Antibody side chains at a winged helix-turn-helix surface

A lysine projects from a helix of the target, and in the starting antibody model both variable domains close around it. The target is an ArnR1-like winged helix-turn-helix domain-containing protein from Euryarchaeota. All structures and binding outcomes here are computed, not measured.

Target sequence: MAELLESDRIKLEILKVLSNGKVYSFYLLSKLLKTNYNTIKKNCFFLELLGLVEIVKVEREESATGIPSYRIRITKKGLDVMNRIRRKLNLP

Starting antibody Fv: VH: QVQLVQSGAEVKKPGSSVKVSCKASGYSFGSEVLHWVRQAPGQGLEWMGEIIPGYGQTDYNQRFKGRVTITADESTSTAYMELSSLRSEDTAVYYCARADNDGLGAFDIWGQGTLVTVSS VL: DIVMTQTPLSLSVTPGQPASISCRSSQSLTDSDGDTALHWYLQKPGQSPQLLIYEASNRFSGVPDRFSGSGSGTDFTLKISRVEAEDVGVYYCMQISITSATFGQGTKLEIK

This is the structural model for those sequences.
């Protein structure tokens, strides 16, 4: 798992942004990383499959603005994996 | 209630600068993208730029050639748009708008608009 | 820069009749998964713009079901099945990308 992620720049950049523990939208991530929304969405769902993030869909009826959205946050496992990768690759 | 409240109308001379404020309430100001849009009298909407307030990250419409500076103050939940070297064609209503969601950047909340008049 | 072209620029409609507004982009706005960053706004006289349709076809909260959006790629349409007096204003399509946003010229809708 960690070895596979070491060579996946997009997934590492997503985890790096999420490492502050805050909740993000896919749109915000696409802006911060200057990466196409659909690319962000696919990579985030892959990270959820690995248990590194949690994704919640806020449906239209539950959204304050009436637009459905995805909210994402890093898990404890995701933090542990990211900290191990940072150390190995000499990243901050 | 989510809202954006802008500063009042201004009258400016050519060559000066204007700084319009946009105070946000009812949502997480630092984590949502805020946009600036203007509308000259009788004309359409023109996108000026954007900011992610918690990150200070901005993108600008190149048409303004560096005359626009967008900033934000998280402590007051207020964004600012400064337009320098004003010309008569900069007379317009200036709007701030929020794009918060996975609606691929739809502007779901708009400020009331700020009229800036540039006249000699 | 992506150019957004609306037609017609002005539309005069008898109350109760349908209206149709076209928006064309100089580049495809639809990604490989079918997601489309094309949005419609209405600006009523003397008001700020308000979101009407997002992602080409989804009605925003509180928008009447007589409004519908359709299209993909470069060609998009906003339809009003039965125009009412409160629908008067200027309609704008907008594309948004990672680095920019562009509005169409606007379509003014009036009641005849």
């Amino acid at each position: 798992m960690a070895e596979l992620l070491e060579s996946d720049r997009i997934k590492l950049e997503i985890l790096k942004v999420l490492s502050n523990g805050k909740v993000y939208s896919f749109y915000l991530l696409s802006k911060l990383l200057k990466t196409n929304y659909n690319t962000i969405k696919k990579n985030c769902f892959f990270l959820e499959l690995l248990g590194l993030v949690e994704i919640v869909k806020v449906e239209r009826e539950e959204s304050a603005t009436g637009i459905p959205s995805y909210r994402i946050r890093i898990t404890k496992k995701g933090l542990d994996v990211m900290n191990r990768i940072r150390r190995k690759l000499n990243l901050p | 209630q989510v809202q954006l409240v802008q500063s009042g109308a201004e009258v400016k001379k050519p060559g000066s600068s204007v700084k319009v404020s946009c105070k946000a309430s009812g949502y997480s100001f630092g984590s949502e993208v805020l946009h600036w849009v203007r509308q000259a009298p009788g004309q359409g909407l023109e996108w000026m730029g954007e900011i992610i307030p918690g990150y200070g990250q901005t993108d600008y419409n190149q048409r303004f050639k560096g005359r626009v500076t967008i900033t934000a103050d998280e402590s007051t939940s207020t964004a600012y748009m400064e337009l320098s070297s004003l010309r008569s064609e900069d007379t317009a209503v200036y709007y701030c708008a929020r794009a918060d969601n996975d609606g691929l950047g739809a502007f779901d909340i708009w400020g009331q608009g700020t009229l800036v008049t540039v006249s000699s | 820069d992506i150019v957004m072209t609306q037609t017609p620029l002005s539309l005069s409609v008898t109350p109760g009749q349908p209206a149709s507004i076209s928006c064309r982009s100089s580049q495809s706005l639809t990604d490989s998964d079918g997601d489309t960053a094309l949005h419609w706004y209405l600006q009523k006289p003397g008001q700020s713009p308000q979101l009407l349709i997002y992602e080409a076809s989804n009605r925003f909260s509180g928008v009447p079901d007589r409004f519908s959006g359709s299209g993909s790629g470069t060609d998009f349409t906003l339809k009003i099945s039965r125009v009412e007096a409160e629908d008067v204003g200027v309609y704008y399509c907008m594309q948004i990308s990672i680095t920019s946003a562009t509005f169409g010229q606007g379509t003014k809708l009036e009641i005849k």

Numbering is sequential along each chain. Antibody residues are marked VH or VL, and unmarked residues belong to the target. The lysine, Lys31, forms a salt bridge with VH Glu50 and hydrogen bonds with the CDR-L3 backbone. Each trial is compared with the parent, the best design so far.

Trial 1 combines VH Gly105Leu/VL Ser97Glu, and predicted affinity is much lower. In the parent, VH Gly105 grazes Tyr27 and the backbone of VL Ser97 bonds to Lys31. The variant cannot be placed reliably. Leucine may crowd CDR-H3, but either replacement could be responsible.

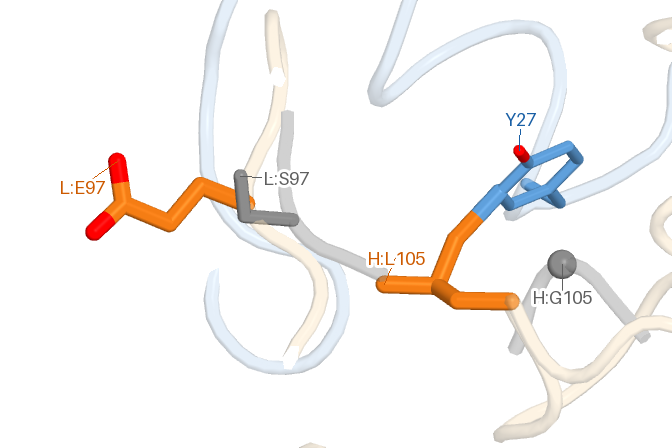
VH Gly105Leu/VL Ser97Glu with target Tyr27, showing old side chains in gray, new ones in orange and the target in blue. The close-ups each come from a single predicted structure, whose polar contacts are dashed; the text follows the consensus of the predictions, so the two can differ.

In trial 2, VH Ser31Asp/VL Asp33Tyr is predicted to improve binding. VH Ser31 only brushes Leu28, whereas aspartate forms a salt bridge with Lys22. In CDR-L1, tyrosine gives up a hydrogen bond to Asn38 and a salt bridge to Lys42, but rests against both and hydrogen bonds to the lysine. The new charge pair or the broader packing may explain the gain. Both replacements are carried forward.

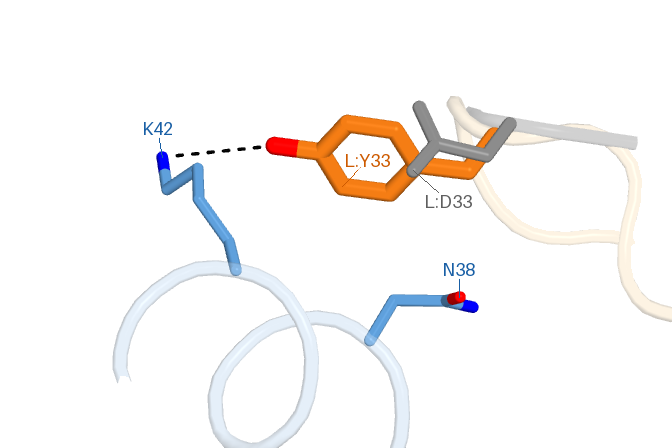
VL Asp33Tyr beside target Asn38 and Lys42.

With VH Asn101Ser/VH Leu104Ala, trial 3 has a negative predicted effect. The serine gains a backbone hydrogen bond to Ser25, but alanine scarcely reaches Tyr37, against which leucine packs. VH Ile52 also loses its packing with Leu32, and VH Tyr55 its bond to Tyr24. These losses plausibly outweigh the added bond.

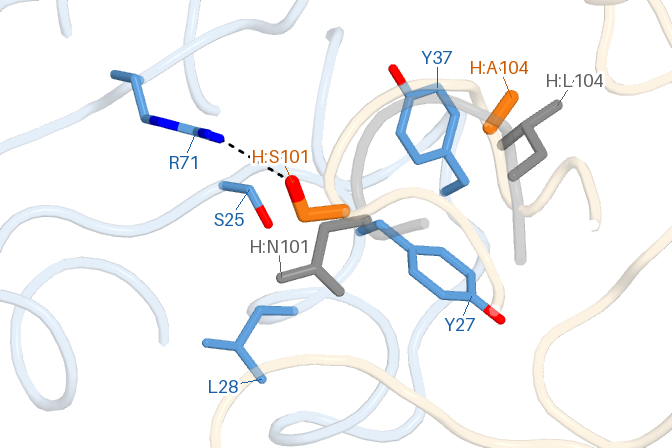
VH Asn101Ser/VH Leu104Ala near target Ser25, Tyr27 and Tyr37.

Trial 4 introduces VH Gly105Leu/VL Tyr33Arg, and the modelled interface deteriorates sharply. The ring lying against Asn38 and Lys42 is removed, and no dependable pose shows what arginine does instead. VH Gly105Leu also features in trial 1, which suggests, without proving, that this spot near Tyr27 needs glycine's small size or flexibility.

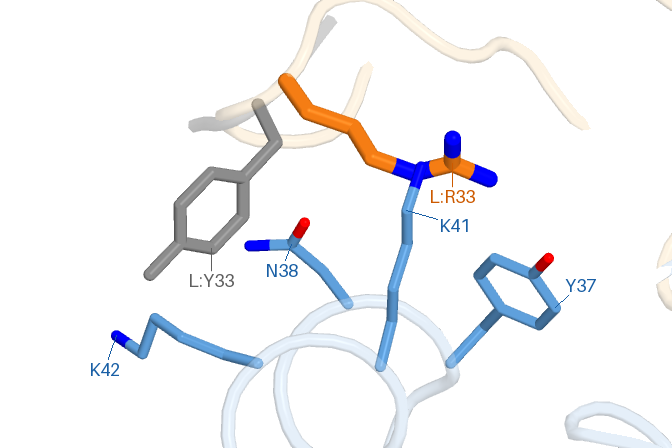
VL Tyr33Arg with target Tyr37, Asn38, Lys41 and Lys42.

For VL Asp35Ser/VL Ile98Lys in trial 5, predicted affinity is far lower. The parent's VL Asp35 hydrogen bonds to Asn38, while VL Ile98 lies along Lys34, Thr35 and Asn36. A lysine so close to target lysines could be repelled, although the variant's placement is too uncertain to tell.

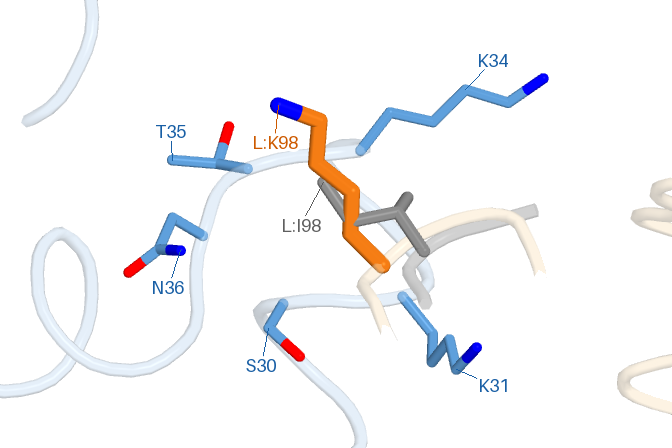
VL Ile98Lys near target Lys31, Lys34, Thr35 and Asn36.

Trial 6, VH Ile52Leu/VL Ser97Arg, is predicted to impair binding severely. VH Ile52 in CDR-H2 fits against Leu28, Lys31 and Leu32, and leucine keeps its hydrophobicity but branches differently. Arginine brings bulk and positive charge to a position bonded to Lys31. Either might disturb the fit, and no trustworthy pose separates them.

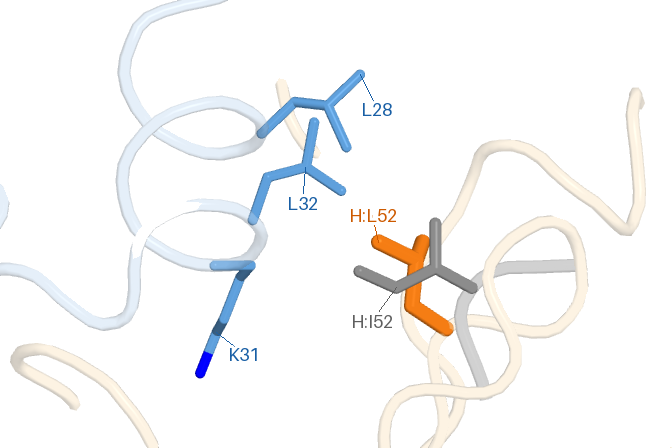
VH Ile52Leu among target Leu28, Lys31 and Leu32.

In trial 7, VH Val33Tyr/VH Tyr55Lys has a strongly negative predicted effect. VH Val33 sits against Lys31, where a ring may not fit. VH Tyr55 bonds to Tyr24 and covers Leu32, a role that a flexible, charged lysine seems unlikely to fill. The new contacts cannot be modelled with confidence.

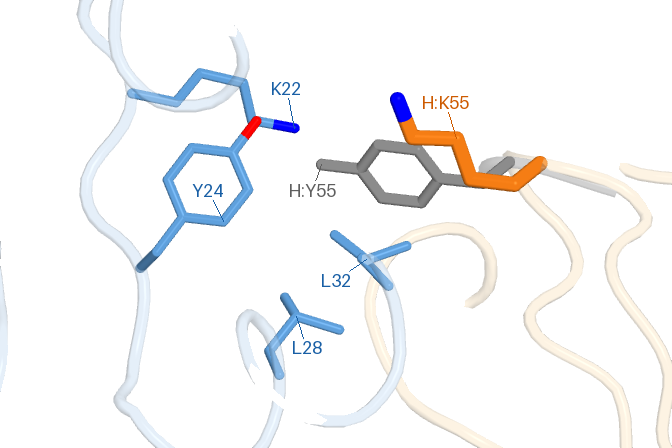
VH Tyr55Lys with target Lys22, Tyr24, Leu28 and Leu32.

Trial 8 makes VH Asp100Asn/VH Gly103Met in CDR-H3, and predicted affinity is higher. The aspartate's faint contact with Tyr27 disappears, while methionine brushes Arg60 and Glu62 where glycine has no stable partner. Between them, VH Asp102 gains packing against Arg60. The direct contacts explain little, so the benefit may lie in how the loop settles. This variant becomes the parent.

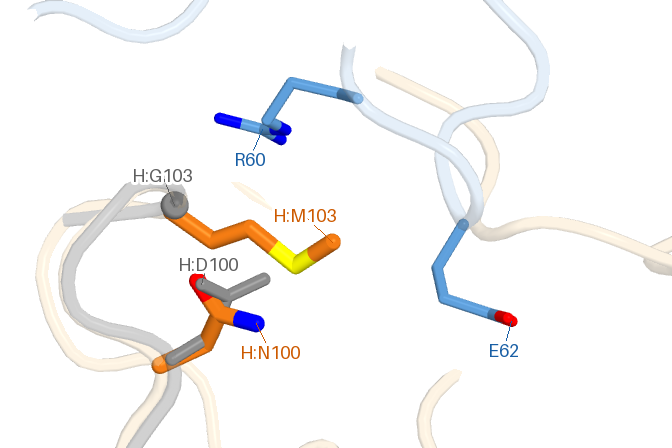
VH Asp100Asn/VH Gly103Met near target Arg60 and Glu62.

With VH Asp102Gly/VL Asp31Ser in trial 9, the modelled interface deteriorates greatly. VH Asp102 forms a salt bridge with Arg71, a hydrogen bond to Ser69 and a backbone bond to Arg60, whereas glycine merely grazes Ser69. VL Asp31 has no persistent contact in this parent, and serine there just reaches Asn38. The VH replacement is therefore the likelier cause.

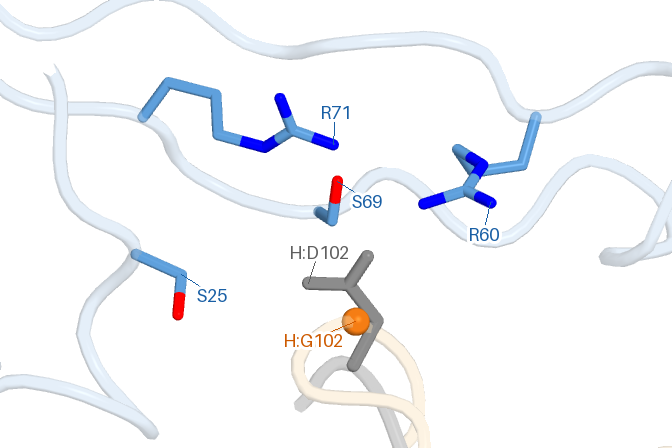
VH Asp102Gly beside target Arg60, Ser69 and Arg71.

Trial 10 pairs VL Tyr33Asp/VL Asp35Ser, and predicted affinity is much higher. Aspartate, the starting residue at VL 33, keeps the tyrosine's contact with Asn38 and trades packing against Lys42 for a salt bridge with Lys41. At VL 35, packing against Tyr37 gives way to light contact with Tyr37 and Ile67. Moving the negative charge along CDR-L1 may align it better with the basic helix, even though VH Asp102 loses packing with Arg60 and VL Asn58 with Ile67. Both replacements pass into the parent.

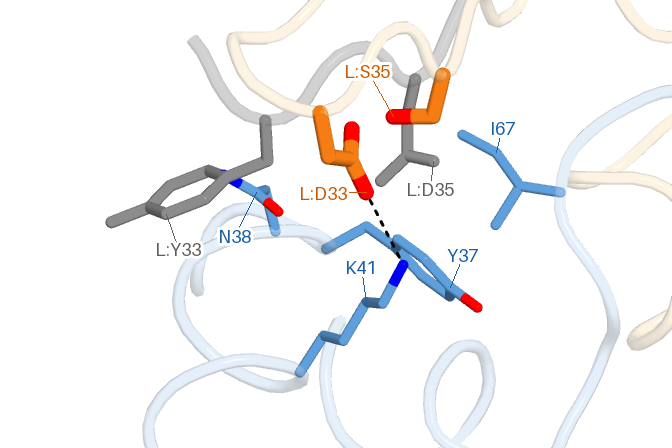
VL Tyr33Asp/VL Asp35Ser with target Tyr37, Asn38, Lys41 and Ile67, the old binder overlaid on the new pose.

In trial 11, VH Asp59Pro/VH Asp102Lys is predicted to impair binding greatly. The parent's aspartates pair with Lys34 and Arg71, respectively. Proline removes a charge and restricts the backbone, while lysine reverses a charge beside target arginines. No reliable pose emerges, but lost charge complementarity is a reasonable inference.

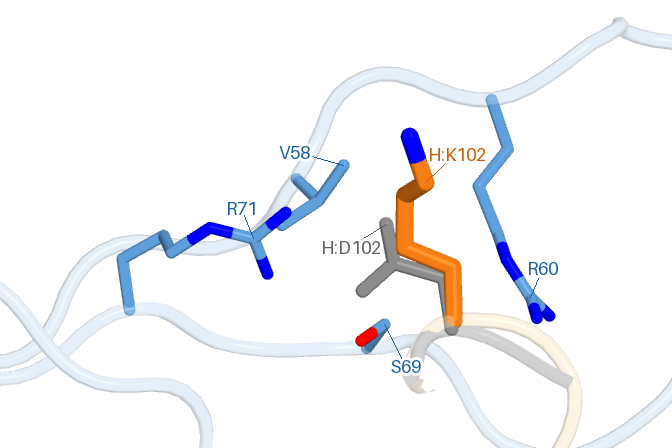
VH Asp102Lys, overlaid on the parent's pose, near target Arg60, Ser69 and Arg71.

Trial 12 tests VL Asp33Tyr/VL Ile98Tyr, and predicted affinity is essentially unchanged. VL Tyr33 exchanges the salt bridge for packing against Lys41, Lys42 and Phe45. VL Tyr98 preserves isoleucine's contacts and adds Ser30. Elsewhere, VH His35 gains a bond to Tyr27 and VH Asp102 loses its bond to Ser69. Gains and losses appear to cancel, and the parent is retained.

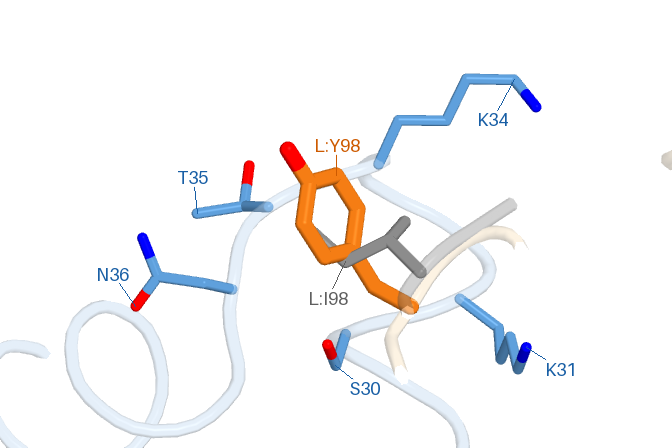
VL Ile98Tyr along target Ser30, Lys31, Lys34, Thr35 and Asn36.

For trial 13, VH Tyr55Ile/VH Gln57Glu, the predicted effect is strongly negative. Isoleucine still meets Leu32 but has no hydroxyl for Tyr24. Glutamate loses glutamine's hydrogen bond to the Lys31 backbone and most of its contact with Leu32. The antibody shifts, and new salt bridges from VH Glu32 to Arg60 and Arg71 apparently fail to compensate.

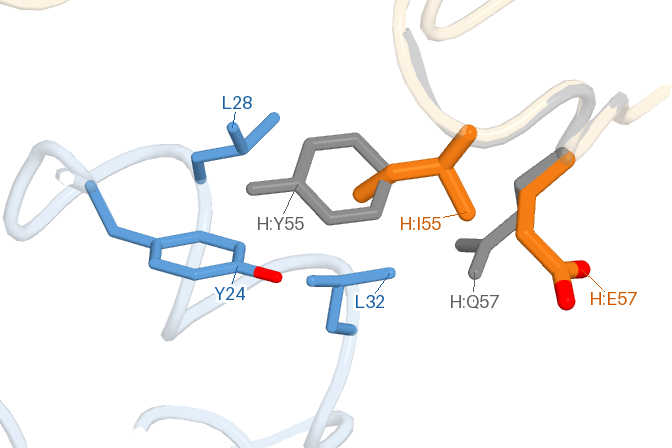
VH Tyr55Ile/VH Gln57Glu with target Tyr24, Leu28 and Leu32, the old binder overlaid on the new pose.

VH Gln57Glu/VL Asp33Gln lowers predicted affinity in trial 14. The bond to the Lys31 backbone again disappears, perhaps because glutamate lacks the amide's hydrogen bond donor. VL Gln33 stays against Asn38 but, being neutral, cannot form the salt bridge with Lys41. Either loss could contribute.

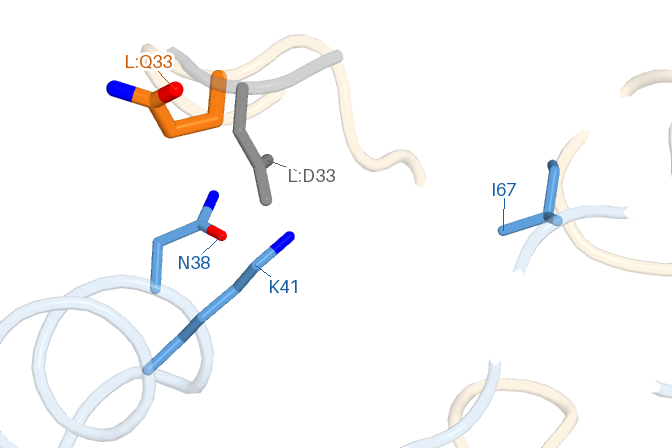
VL Asp33Gln near target Asn38, Lys41 and Ile67.

Trial 15 brings VH Tyr55Asp/VH Gln57Ile, and the modelled interface deteriorates markedly. Aspartate keeps contact with Leu32, and isoleucine only skims Leu32 and Lys34. The hydrogen bonds to Tyr24 and the Lys31 backbone are gone, as is the salt bridge from VH Asp31 to Lys22. Extra negative charge seems no substitute for specific bonds, even on a basic surface.

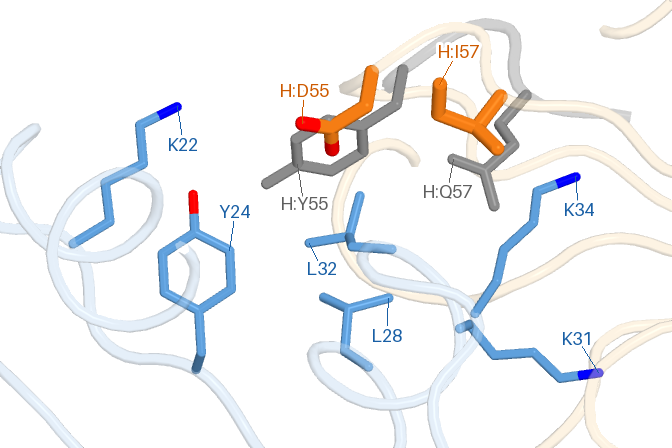
VH Tyr55Asp/VH Gln57Ile among target Lys22, Tyr24, Lys31, Leu32 and Lys34.

In trial 16, VH Asp102Gly/VL Glu55Gln gives far lower predicted affinity. The salt bridges from these positions to Arg71 and Arg60 vanish, leaving glancing contacts around Ile67, and the pose moves. Together with trials 9 and 11, this points to VH Asp102 as an anchor, though it is never replaced alone.

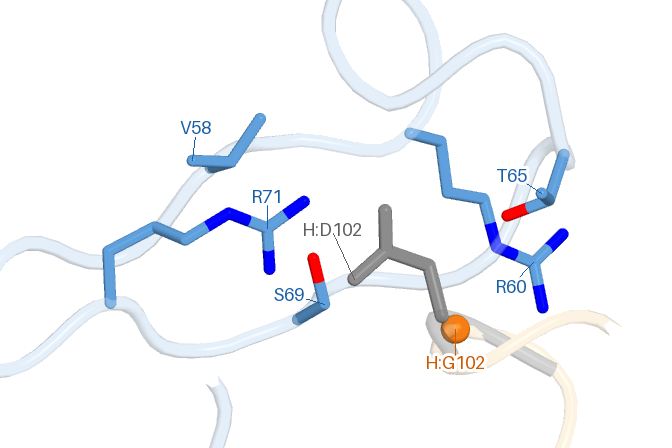
VH Asp102Gly with target Arg60, Thr65, Ser69 and Arg71.

The best design overall is the variant from trial 10, with much higher predicted affinity than the start and a confidently modelled interface. It differs from the start by VH Ser31Asp/VH Asp100Asn/VH Gly103Met/VL Asp35Ser.

Final antibody Fv: VH: QVQLVQSGAEVKKPGSSVKVSCKASGYSFGDEVLHWVRQAPGQGLEWMGEIIPGYGQTDYNQRFKGRVTITADESTSTAYMELSSLRSEDTAVYYCARANNDMLGAFDIWGQGTLVTVSS VL: DIVMTQTPLSLSVTPGQPASISCRSSQSLTDSDGSTALHWYLQKPGQSPQLLIYEASNRFSGVPDRFSGSGSGTDFTLKISRVEAEDVGVYYCMQISITSATFGQGTKLEIK

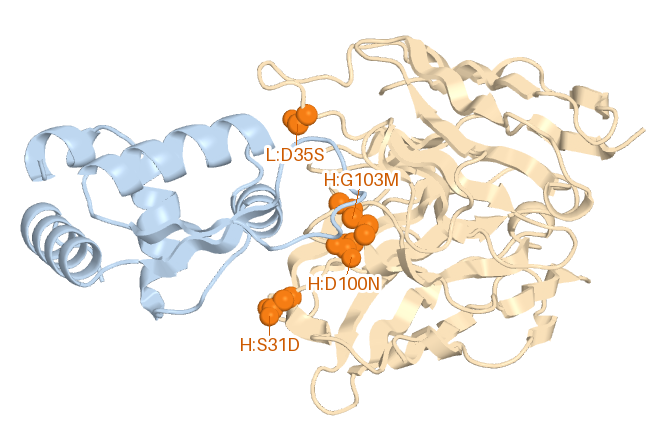
The whole final complex, with the target in pale blue, the antibody in pale orange and side chains that differ from the start as orange spheres.

Against this target, the predictions favor acidic side chains placed opposite particular basic ones: VH Asp102 at Arg71, VL Glu55 at Arg60, VH Asp31 at Lys22, VH Glu50 at Lys31 and VH Asp59 at Lys34. In CDR-L1 they favor VL Asp33 facing Lys41 together with VL Ser35, although tyrosine at VL 33 also serves in some combinations. In CDR-H3 they favor VH Asn100 with VH Met103.

Between the charges, the models favor hydrophobic packing from VH Ile52 at Leu28 and Leu32, VH Leu104 at Tyr37, and isoleucine or possibly tyrosine at VL 98. VH Tyr55 and VH Gln57 supply hydrogen bonds to Tyr24 and the Lys31 backbone. Since every trial pairs its replacements, individual preferences remain inferences. The predictions argue against removing the acid at VH 102, enlarging VH Gly105, adding positive charge at VL 97 or VL 98, and giving up the hydrogen bonding side chains of CDR-H2.